# Nanobody variants against a thiol:disulfide interchange protein

The target is a thiol:disulfide interchange protein from Gammaproteobacteria: MRLPLLTGLFALLLTTLAAQAEPWVELAQPQPTRDPAKVEVIEFFWYGCPHCYDAEPHVAAWRKKQPAAVEFIRVPAIFNQRWAVLGRAYYAMQQLKLGEDVHKALFEAIHRDRKNLNDEASLTEFFAGQGVPREKFREAFNSFDVDGKLGRANQMTRAYGLEGVPTFIVNGKYRIDGTSAGSEAGMFTALDQLVAKELKAAK

The starting binder is a nanobody (VHH), numbered sequentially rather than by an antibody scheme: QVQLVESGGGLVQSGDSLRLSCTASGRIDDNYVMGWYRQAPGKRRELVADIPGADNPWYADSVKGRFTISRDNTKDTVYLQMNSLKPEDTAVYYCNAASLSRRVEYWGKGTQVTVSS

Predicted structure:
């Protein structure tokens, strides 16, 4: 091969490697947060997603390191009818005041134990195994409060321009996903950077 | 780019069974939710069944107990077993692959299923 051809290929590779995109997307339409005195971090997730399941221990570790000025919120992403069923289960859990251990158990039932948790009946039996009376779960699952929260989750899925899960939203202004951050580790690095930036700006 | 090709559609009588297949031209892994949609004349396309990489299949109420979705990632193929077919099941059936990590969907061209009484 001649030297000019190798020099051209090397220059092309250098130009492609020089591009450094931010590991997040700034939203064109910033969204309001629940408490303007805090930095709001939303995790959008779906119980059926293997990436969300794999992220769960890292989310737990990240949350433990955050100051009181950071508010962490989970929102089930609603891309279609199937996602809505598990999103409804999440809000039923919240209404019933079930904690992190049941949240983890639901992920494990789907991904580790390979259970088909795809409708009210199967979810009623899962939560009965978690100590929730069947009628109490059915009442929560079909409640007006859960309907309203599910509708808002559907609206938020569109408003933040979600492309997949897990996705983090920082202070209604920035979106972090696997595409923007390149990896799960990159997502948490980006999350730490944005939270620090927003905490400083909150003064 | 993934191309999806459906097969197994046809004309059958009420109460019959039919098996649809959808083969992908590229690798289908657990990052894709594989699904079947259908569209009857004059109606909107509706989700019939889907199956994520976690093997947690979902069914619309209208087909639950009659239809079974399955996938074989080694063959890059998803199936829809349709039992106890009704005239209301008459539609074009579309295969879908939706990425969990990106806003990317692939659609087949569809296969006609016609159920006569």
């Amino acid at each position: 091969m001649r030297l000019p051809l190798l020099t051209g290929l090397f220059a092309l590779l250098l130009t492609t490697l020089a591009a450094q995109a931010e590991p997040w997307v700034e939203l064109a339409q910033p969204q309001p947060t629940r408490d303007p005195a805090k930095v709001e971090v939303i995790e959008f997730f779906w119980y059926g997603c293997p990436h969300c399941y794999d992220a769960e221990p890292h989310v737990a570790a990240w949350r433990k390191k955050q100051p009181a000025a950071v508010e962490f919120i989970r929102v089930p992403a609603i891309f279609n009818q199937r996602w809505a069923v598990l999103g409804r289960a999440y809000y039923a859990m919240q209404q019933l005041k079930l904690g992190e251990d049941v949240h983890k158990a639901l992920f494990e039932a789907i991904h580790r134990d390979r259970k088909n948790l795809n409708d009210e009946a199967s979810l009623t039996e899962f939560f009965a195994g978690q100590g929730v009376p069947r009628e109490k779960f059915r009442e929560a699952f079909n409640s007006f409060d859960v309907d309203g929260k599910l509708g808002r989750a559907n609206q938020m899925t569109r408003a933040y321009g979600l492309e997949g899960v897990p996705t983090f939203i920082v202070n209604g202004k920035y979106r972090i996903d696997g595409t923007s951050a390149g990896s799960e580790a990159g997502m948490f690095t980006a999350l730490d950077q944005l939270v620090a930036k927003e905490l400083k700006a909150a003064k | 780019q993934v191309q999806l090709v459906e097969s197994g559609g046809g004309l059958v009588q009420s109460g019959d069974s039919l098996r649809l297949s959808c083969t992908a031209s590229g690798r289908i892994d657990d990052n894709y939710v594989m699904g079947w949609y259908r569209q009857a004349p004059g109606k909107r396309r509706e989700l019939v069944a889907d199956i994520p990489g976690a093997d947690n299949p979902w069914y619309a109420d209208s087909v639950k107990g009659r239809f079974t979705i399955s996938r074989d990632n080694t063959k890059d193929t998803v199936y829809l077993q349709m039992n106890s077919l009704k005239p209301e099941d008459t539609a074009v059936y579309y295969c879908n692959a939706a990425s969990l990590s990106r806003r990317v969907e692939y659609w087949g061209k569809g296969t006609q299923v016609t159920v006569s009484s």

All structures and binding effects here are model predictions, and experiments might show something different.

Variant 1. N56S shortens a polar side chain in the binder's CDR2. The starting design has no reliable placement on the target, so the partners of Asn56 are unknown. What happens to predicted binding with N56S is that it goes down. The variant cannot be placed reliably either, leaving no contacts to explain the drop. The starting design remains the running best.

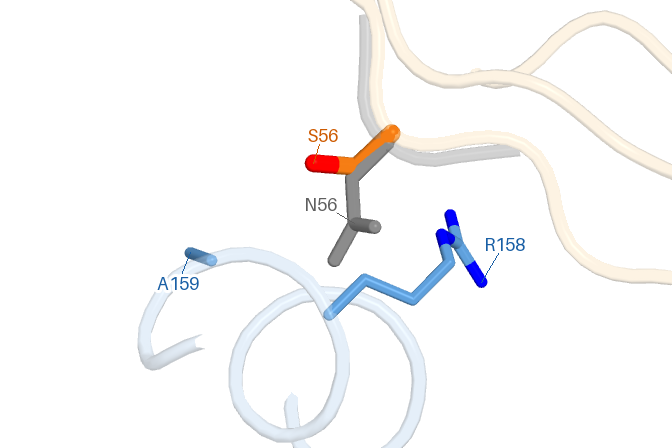
N56S near target Arg158 and Ala159 (blue), with the old side chain gray, the new one orange and the old binder laid onto the new pose. Here and below, any dashes link polar atoms that lie close in one sampled model; a bond that most other predictions lack is treated as absent in the text.

Variant 2. A54S/W58Y adds a hydroxyl at one CDR2 position and puts a smaller aromatic ring at another. Neither Ala54 nor Trp58 has known contacts. With both replacements in place, the modelled binder appears to underperform the running best. Its position on the target is still uncertain, and the loss cannot be assigned to either change. The pair is dropped.

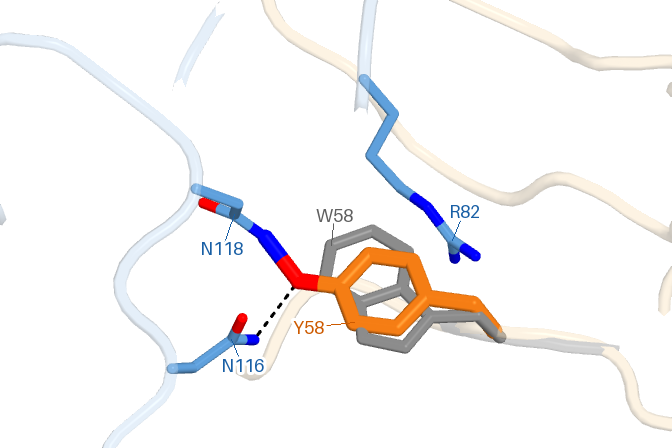
W58Y near target Arg82, Asn116 and Asn118, with the old binder laid onto the new pose.

Variant 3. P52T/W58Y pairs the same tyrosine with a threonine in place of binder Pro52, again with no earlier contacts to go on. This pair within CDR2 strongly favors predicted binding to the target. The binder now takes a well-defined position, with its Thr52 against target Trp46 and its Tyr58 against target Arg82. Removing the proline may let the loop adopt a shape that fits, but neither replacement is tested alone, so the credit belongs to the pair. This variant becomes the running best.

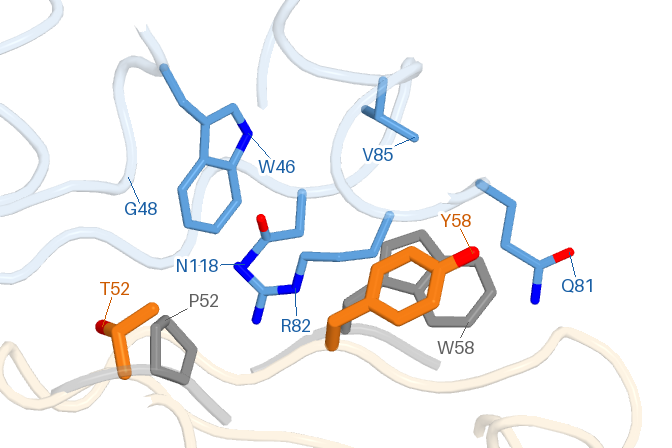
P52T/W58Y with target Trp46, Gly48, Gln81, Arg82, Val85 and Asn118.

Variant 4. L100R puts a charge in CDR3, where binder Leu100 nestles against target Trp46, Cys49 and Trp83 and forms a main-chain hydrogen bond with target Val165. Predicted binding goes down sharply, and the binder no longer has a dependable placement. The likely reason is that this nonpolar patch offers a long, charged arginine nothing to repay the loss of its surrounding water. Leu100 stays.

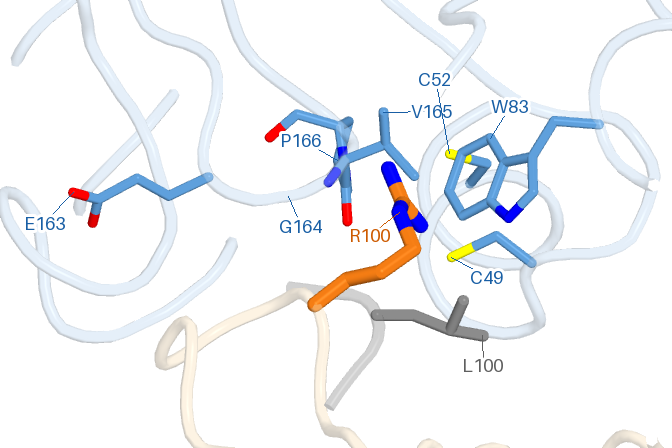
L100R laid onto the earlier design's pose, near target Cys49, Trp83, Glu163 and Val165.

Variant 5. D50M replaces an acid in CDR2 with a neutral, flexible side chain. Binder Asp50 lies against target Arg82 and forms a salt bridge with it. With D50M in place, the binder is predicted to fall far short of the running best. No trustworthy arrangement of the complex emerges. Methionine could touch the arginine but cannot balance its charge, which suggests that the salt bridge anchors the binder. Asp50 is kept.

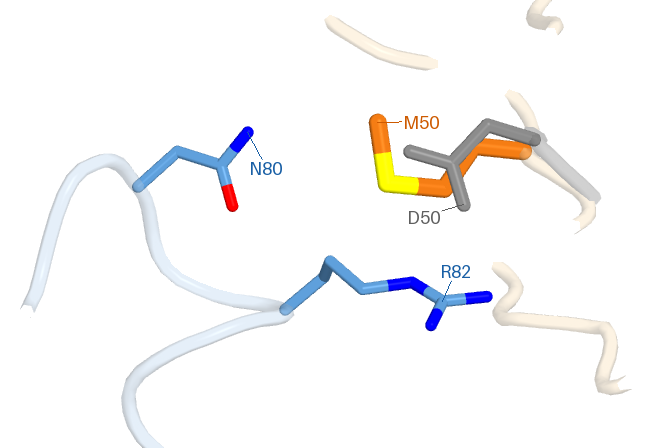
D50M laid onto the earlier design's pose, near target Asn80 and Arg82.

Variant 6. D50Y/S101H changes the same partner of target Arg82 along with binder Ser101 in CDR3, which only brushes target His51, Gly164, Val165, Gly178 and Thr179. These replacements within the binding region strongly disfavor predicted binding, and the binder again cannot be positioned with confidence. Losing the salt bridge could be enough, as variant 5 suggests. The bulkier histidine might also crowd its neighbors, but its effect cannot be separated. Neither is carried forward.

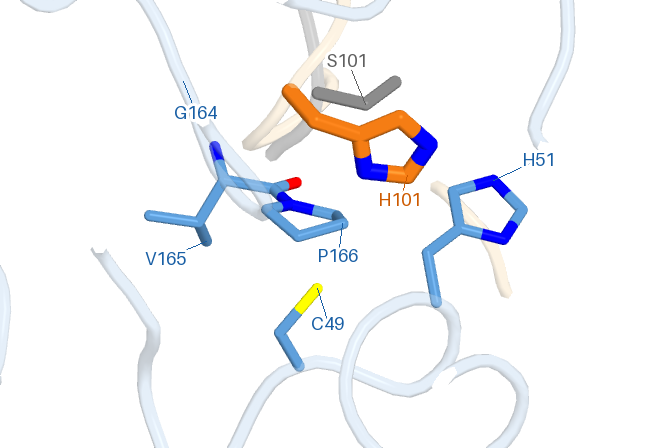
S101H laid onto the earlier design's pose, near target Cys49, His51, Gly164, Val165 and Pro166.

Variant 7. Y58T swaps the CDR2 ring that rests on target Arg82 for a short, branched side chain. What happens to computed binding is that it goes down. Binder Thr58 makes only glancing contact with target Arg82 and Asn118, probably because it lacks the reach to lie along the arginine. The running best keeps Tyr58.

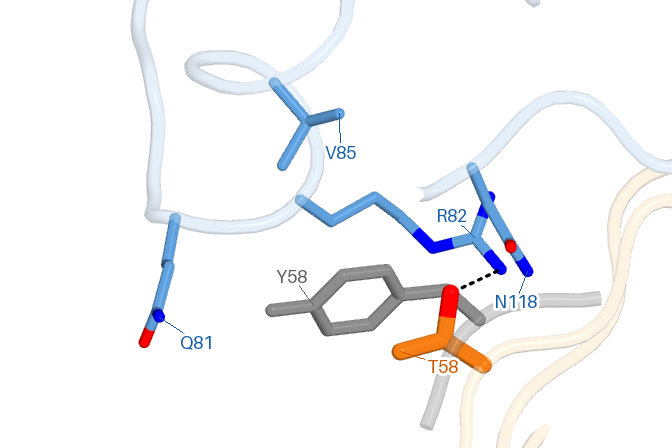
Y58T with target Gln81, Arg82, Val85 and Asn118.

Variant 8. D30E/Y58N lengthens binder Asp30 in CDR1, which grazes target Pro50, and puts an amide in place of the tyrosine on target Arg82. With both in place, the modelled binder appears to roughly match the running best. Its Asn58 still sits against Arg82, while its Glu30 presses on target Pro50 but approaches the like charge of target Asp54. Elsewhere, binder Ala54 gains contact with target His111, and framework Lys64 loses its salt bridge to target Asp119. Gains and losses may cancel. Position 58 may need contact with Arg82 more than it needs a ring, though D30E could be masking a cost. The running best is unchanged.

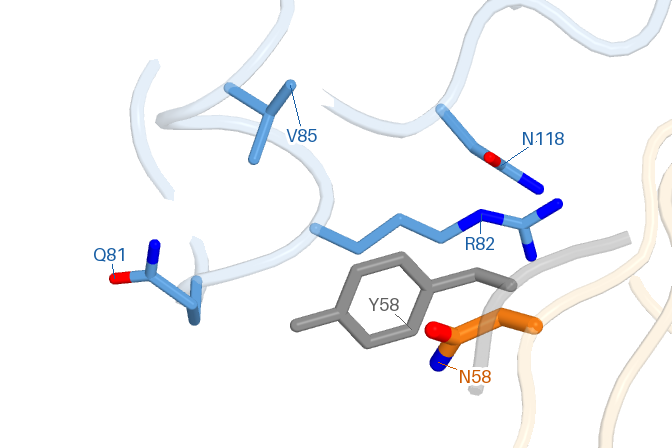
Y58N with target Gln81, Arg82, Val85 and Asn118.

Variant 9. P57G removes a CDR2 proline that leans on target Asn116 and hydrogen bonds through its backbone to target Asn118. This replacement favors predicted binding to the target. The backbone of binder Gly57 now bonds to both asparagines, the backbone of binder Gly53 bonds to target Arg114, and binder Tyr58 extends its contact to Asn118. Glycine has the backbone NH that proline lacks and allows more conformations, so the loop can plausibly settle closer to this polar surface. P57G joins the running best.

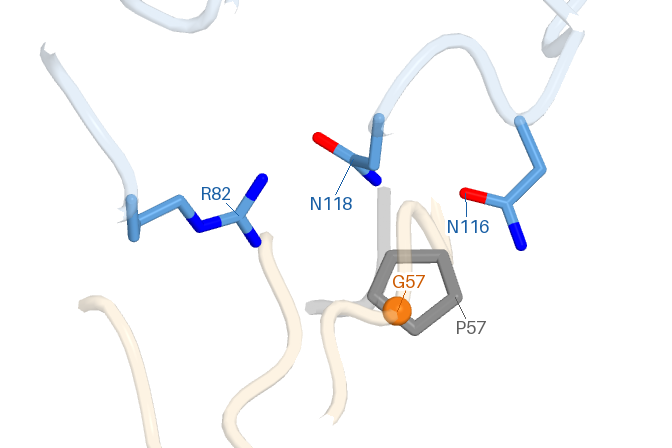
P57G with target Arg82, Asn116 and Asn118.

Variant 10. V33T/A54D alters binder Val33 in CDR1, which has no consistent contact with the target, and Ala54 in CDR2, which lightly touches target Ile110 and Arg114. With this pair, predicted binding goes down steeply, and the binder's placement becomes unreliable. Despite the nearby arginine, a carboxylate may be costly to bury beside Ile110. Alternatively, threonine may disturb the support that Val33 gives the binder's own loops. The two effects cannot be told apart, and both replacements are discarded.

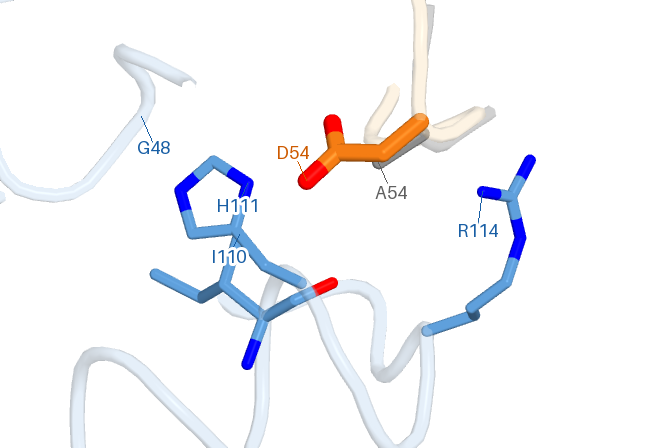
A54D laid onto the earlier design's pose, near target Gly48, Ile110, His111 and Arg114.

Variant 11. T52R introduces a long, positive side chain in CDR2, where binder Thr52 meets target Trp46. With T52R in place, the binder is expected to bind far more weakly than the running best. It has no settled position from which to read new contacts. A space that suits the compact threonine is probably too tight for arginine and its charge. Thr52 stays.

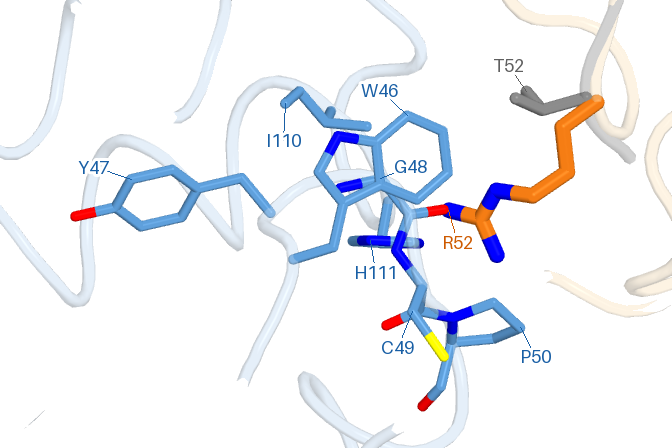
T52R laid onto the earlier design's pose, near target Trp46, Gly48, Cys49, Ile110 and His111.

Variant 12. A54S, this time alone, adds a hydroxyl to the CDR2 alanine that skims target Ile110 and Arg114. The replacement favors computed binding to the target. Binder Ser54 fits against target His111 and hydrogen bonds to it, and binder Asn56 comes to rest on Ile110. These gains seem to outweigh the loss of hydrogen bonds from the binder's Gly53 backbone to Arg114 and from its Arg103 to the backbone of target Leu162. A54S is also part of the losing pair in variant 2, so its benefit may depend on a loop already positioned near His111. It is carried forward.

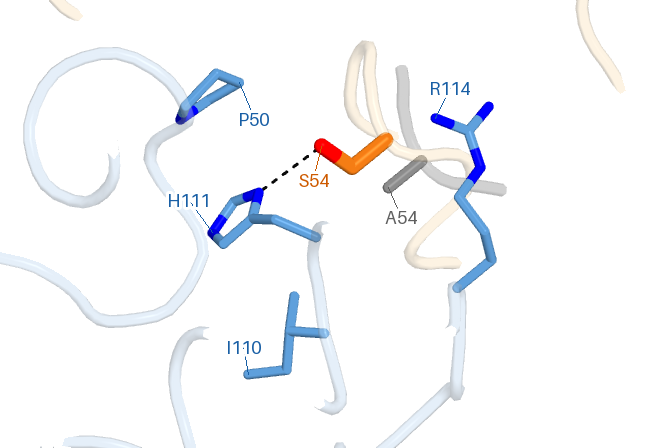
A54S with target Pro50, Ile110, His111 and Arg114.

Variant 13. R103A trims a CDR3 arginine that lies against target Phe79 and Glu163 and shares a main-chain hydrogen bond with the latter. What happens to predicted binding is that it goes down. Binder Ala103 still touches Glu163, but the Phe79 contact and the hydrogen bond are gone. The long side chain likely both covers the aromatic ring and steadies the local backbone. Arg103 is retained.

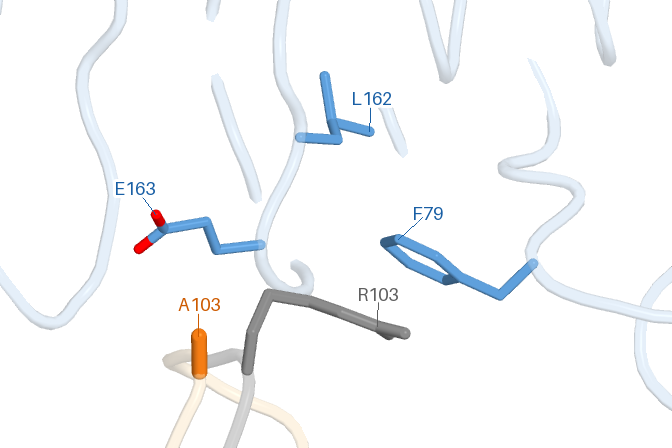
R103A with target Phe79, Leu162 and Glu163.

Variant 14. L100A cuts back the CDR3 leucine that sits among target Trp46, Cys49 and Trp83 and pairs its backbone with target Val165. With L100A in place, the modelled binder appears to underperform the running best by a wide margin, and it loses its well-defined placement. Alanine is nonpolar but presumably too small to fill the site. Together with variant 4, this suggests a need for both bulk and hydrophobicity. The running best keeps Leu100.

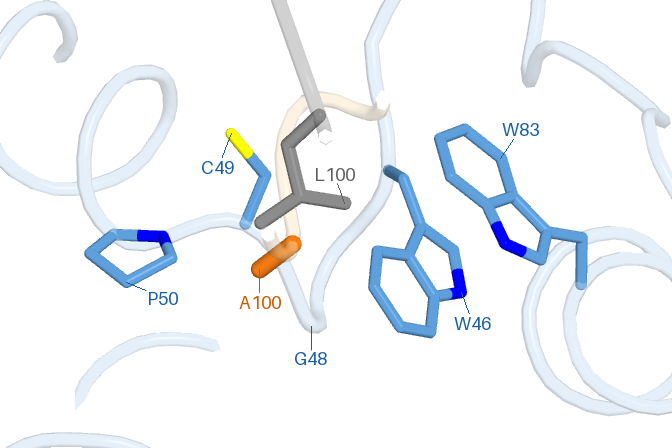
L100A laid onto the earlier design's pose, near target Trp46, Gly48, Cys49, Pro50 and Trp83.

Variant 15. R102H replaces binder Arg102, whose contact is a backbone-to-backbone hydrogen bond with target Glu163. This replacement within CDR3 strongly disfavors predicted binding. The binder adopts a different pose, in which its His102 touches and hydrogen bonds to target Gln81. Histidine could in principle make the same backbone bond, so the contacts do not explain why the arginine matters so much. The replacement is dropped.

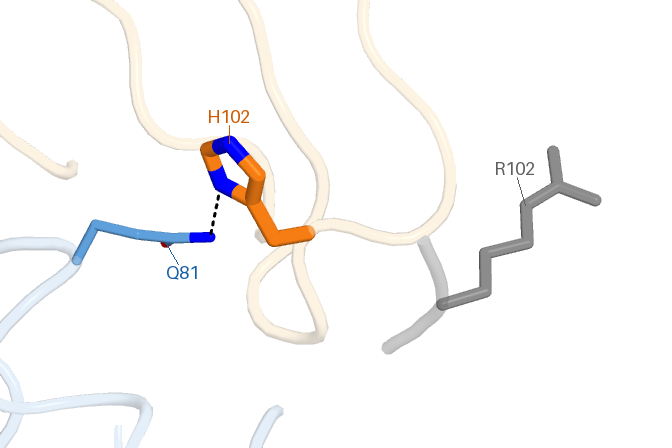
R102H near target Gln81, with the old binder laid onto the new pose.

The best design overall is variant 12, which carries P52T/A54S/P57G/W58Y. It has a confidently modelled interface and is predicted to bind far better than the starting design.

Its sequence is: QVQLVESGGGLVQSGDSLRLSCTASGRIDDNYVMGWYRQAPGKRRELVADITGSDNGYYADSVKGRFTISRDNTKDTVYLQMNSLKPEDTAVYYCNAASLSRRVEYWGKGTQVTVSS

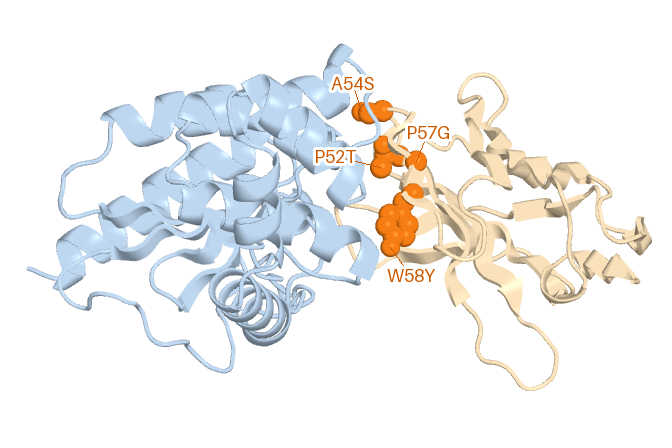
The whole final complex, with the target pale blue, the binder pale orange and the side chains that differ from the start shown as orange spheres.

For this target, the predictions favor a binder that grips through CDR2 and CDR3. In CDR3, they favor a leucine-sized hydrophobic side chain at position 100, set against target Trp46, Cys49 and Trp83, with main-chain hydrogen bonds from the loop to target Glu163 and Val165. Arginine is preferred at 103, where it reaches target Phe79, and at 102, for less clear reasons.

In CDR2, the predictions favor an acid at 50 to pair with target Arg82, a compact residue such as threonine at 52 beside target Trp46, and a small, neutral hydrogen-bonding residue at 54 for target His111. Glycine at 57 offers its backbone to target Asn116 and Asn118, and position 58 does best with enough reach to lie against Arg82. The final model also shows binder Asn56 hydrogen bonding to Arg82 and Asn118, and salt bridges from binder Asp55 and Lys64 to target Arg114 and Asp119 respectively, though no variant isolates these contacts. The changes to avoid, by these predictions, are removing the charge at binder position 50, putting arginine at 52 or 100, shrinking 100 or 103 to alanine, and introducing Y58T, R102H or the pair V33T/A54D.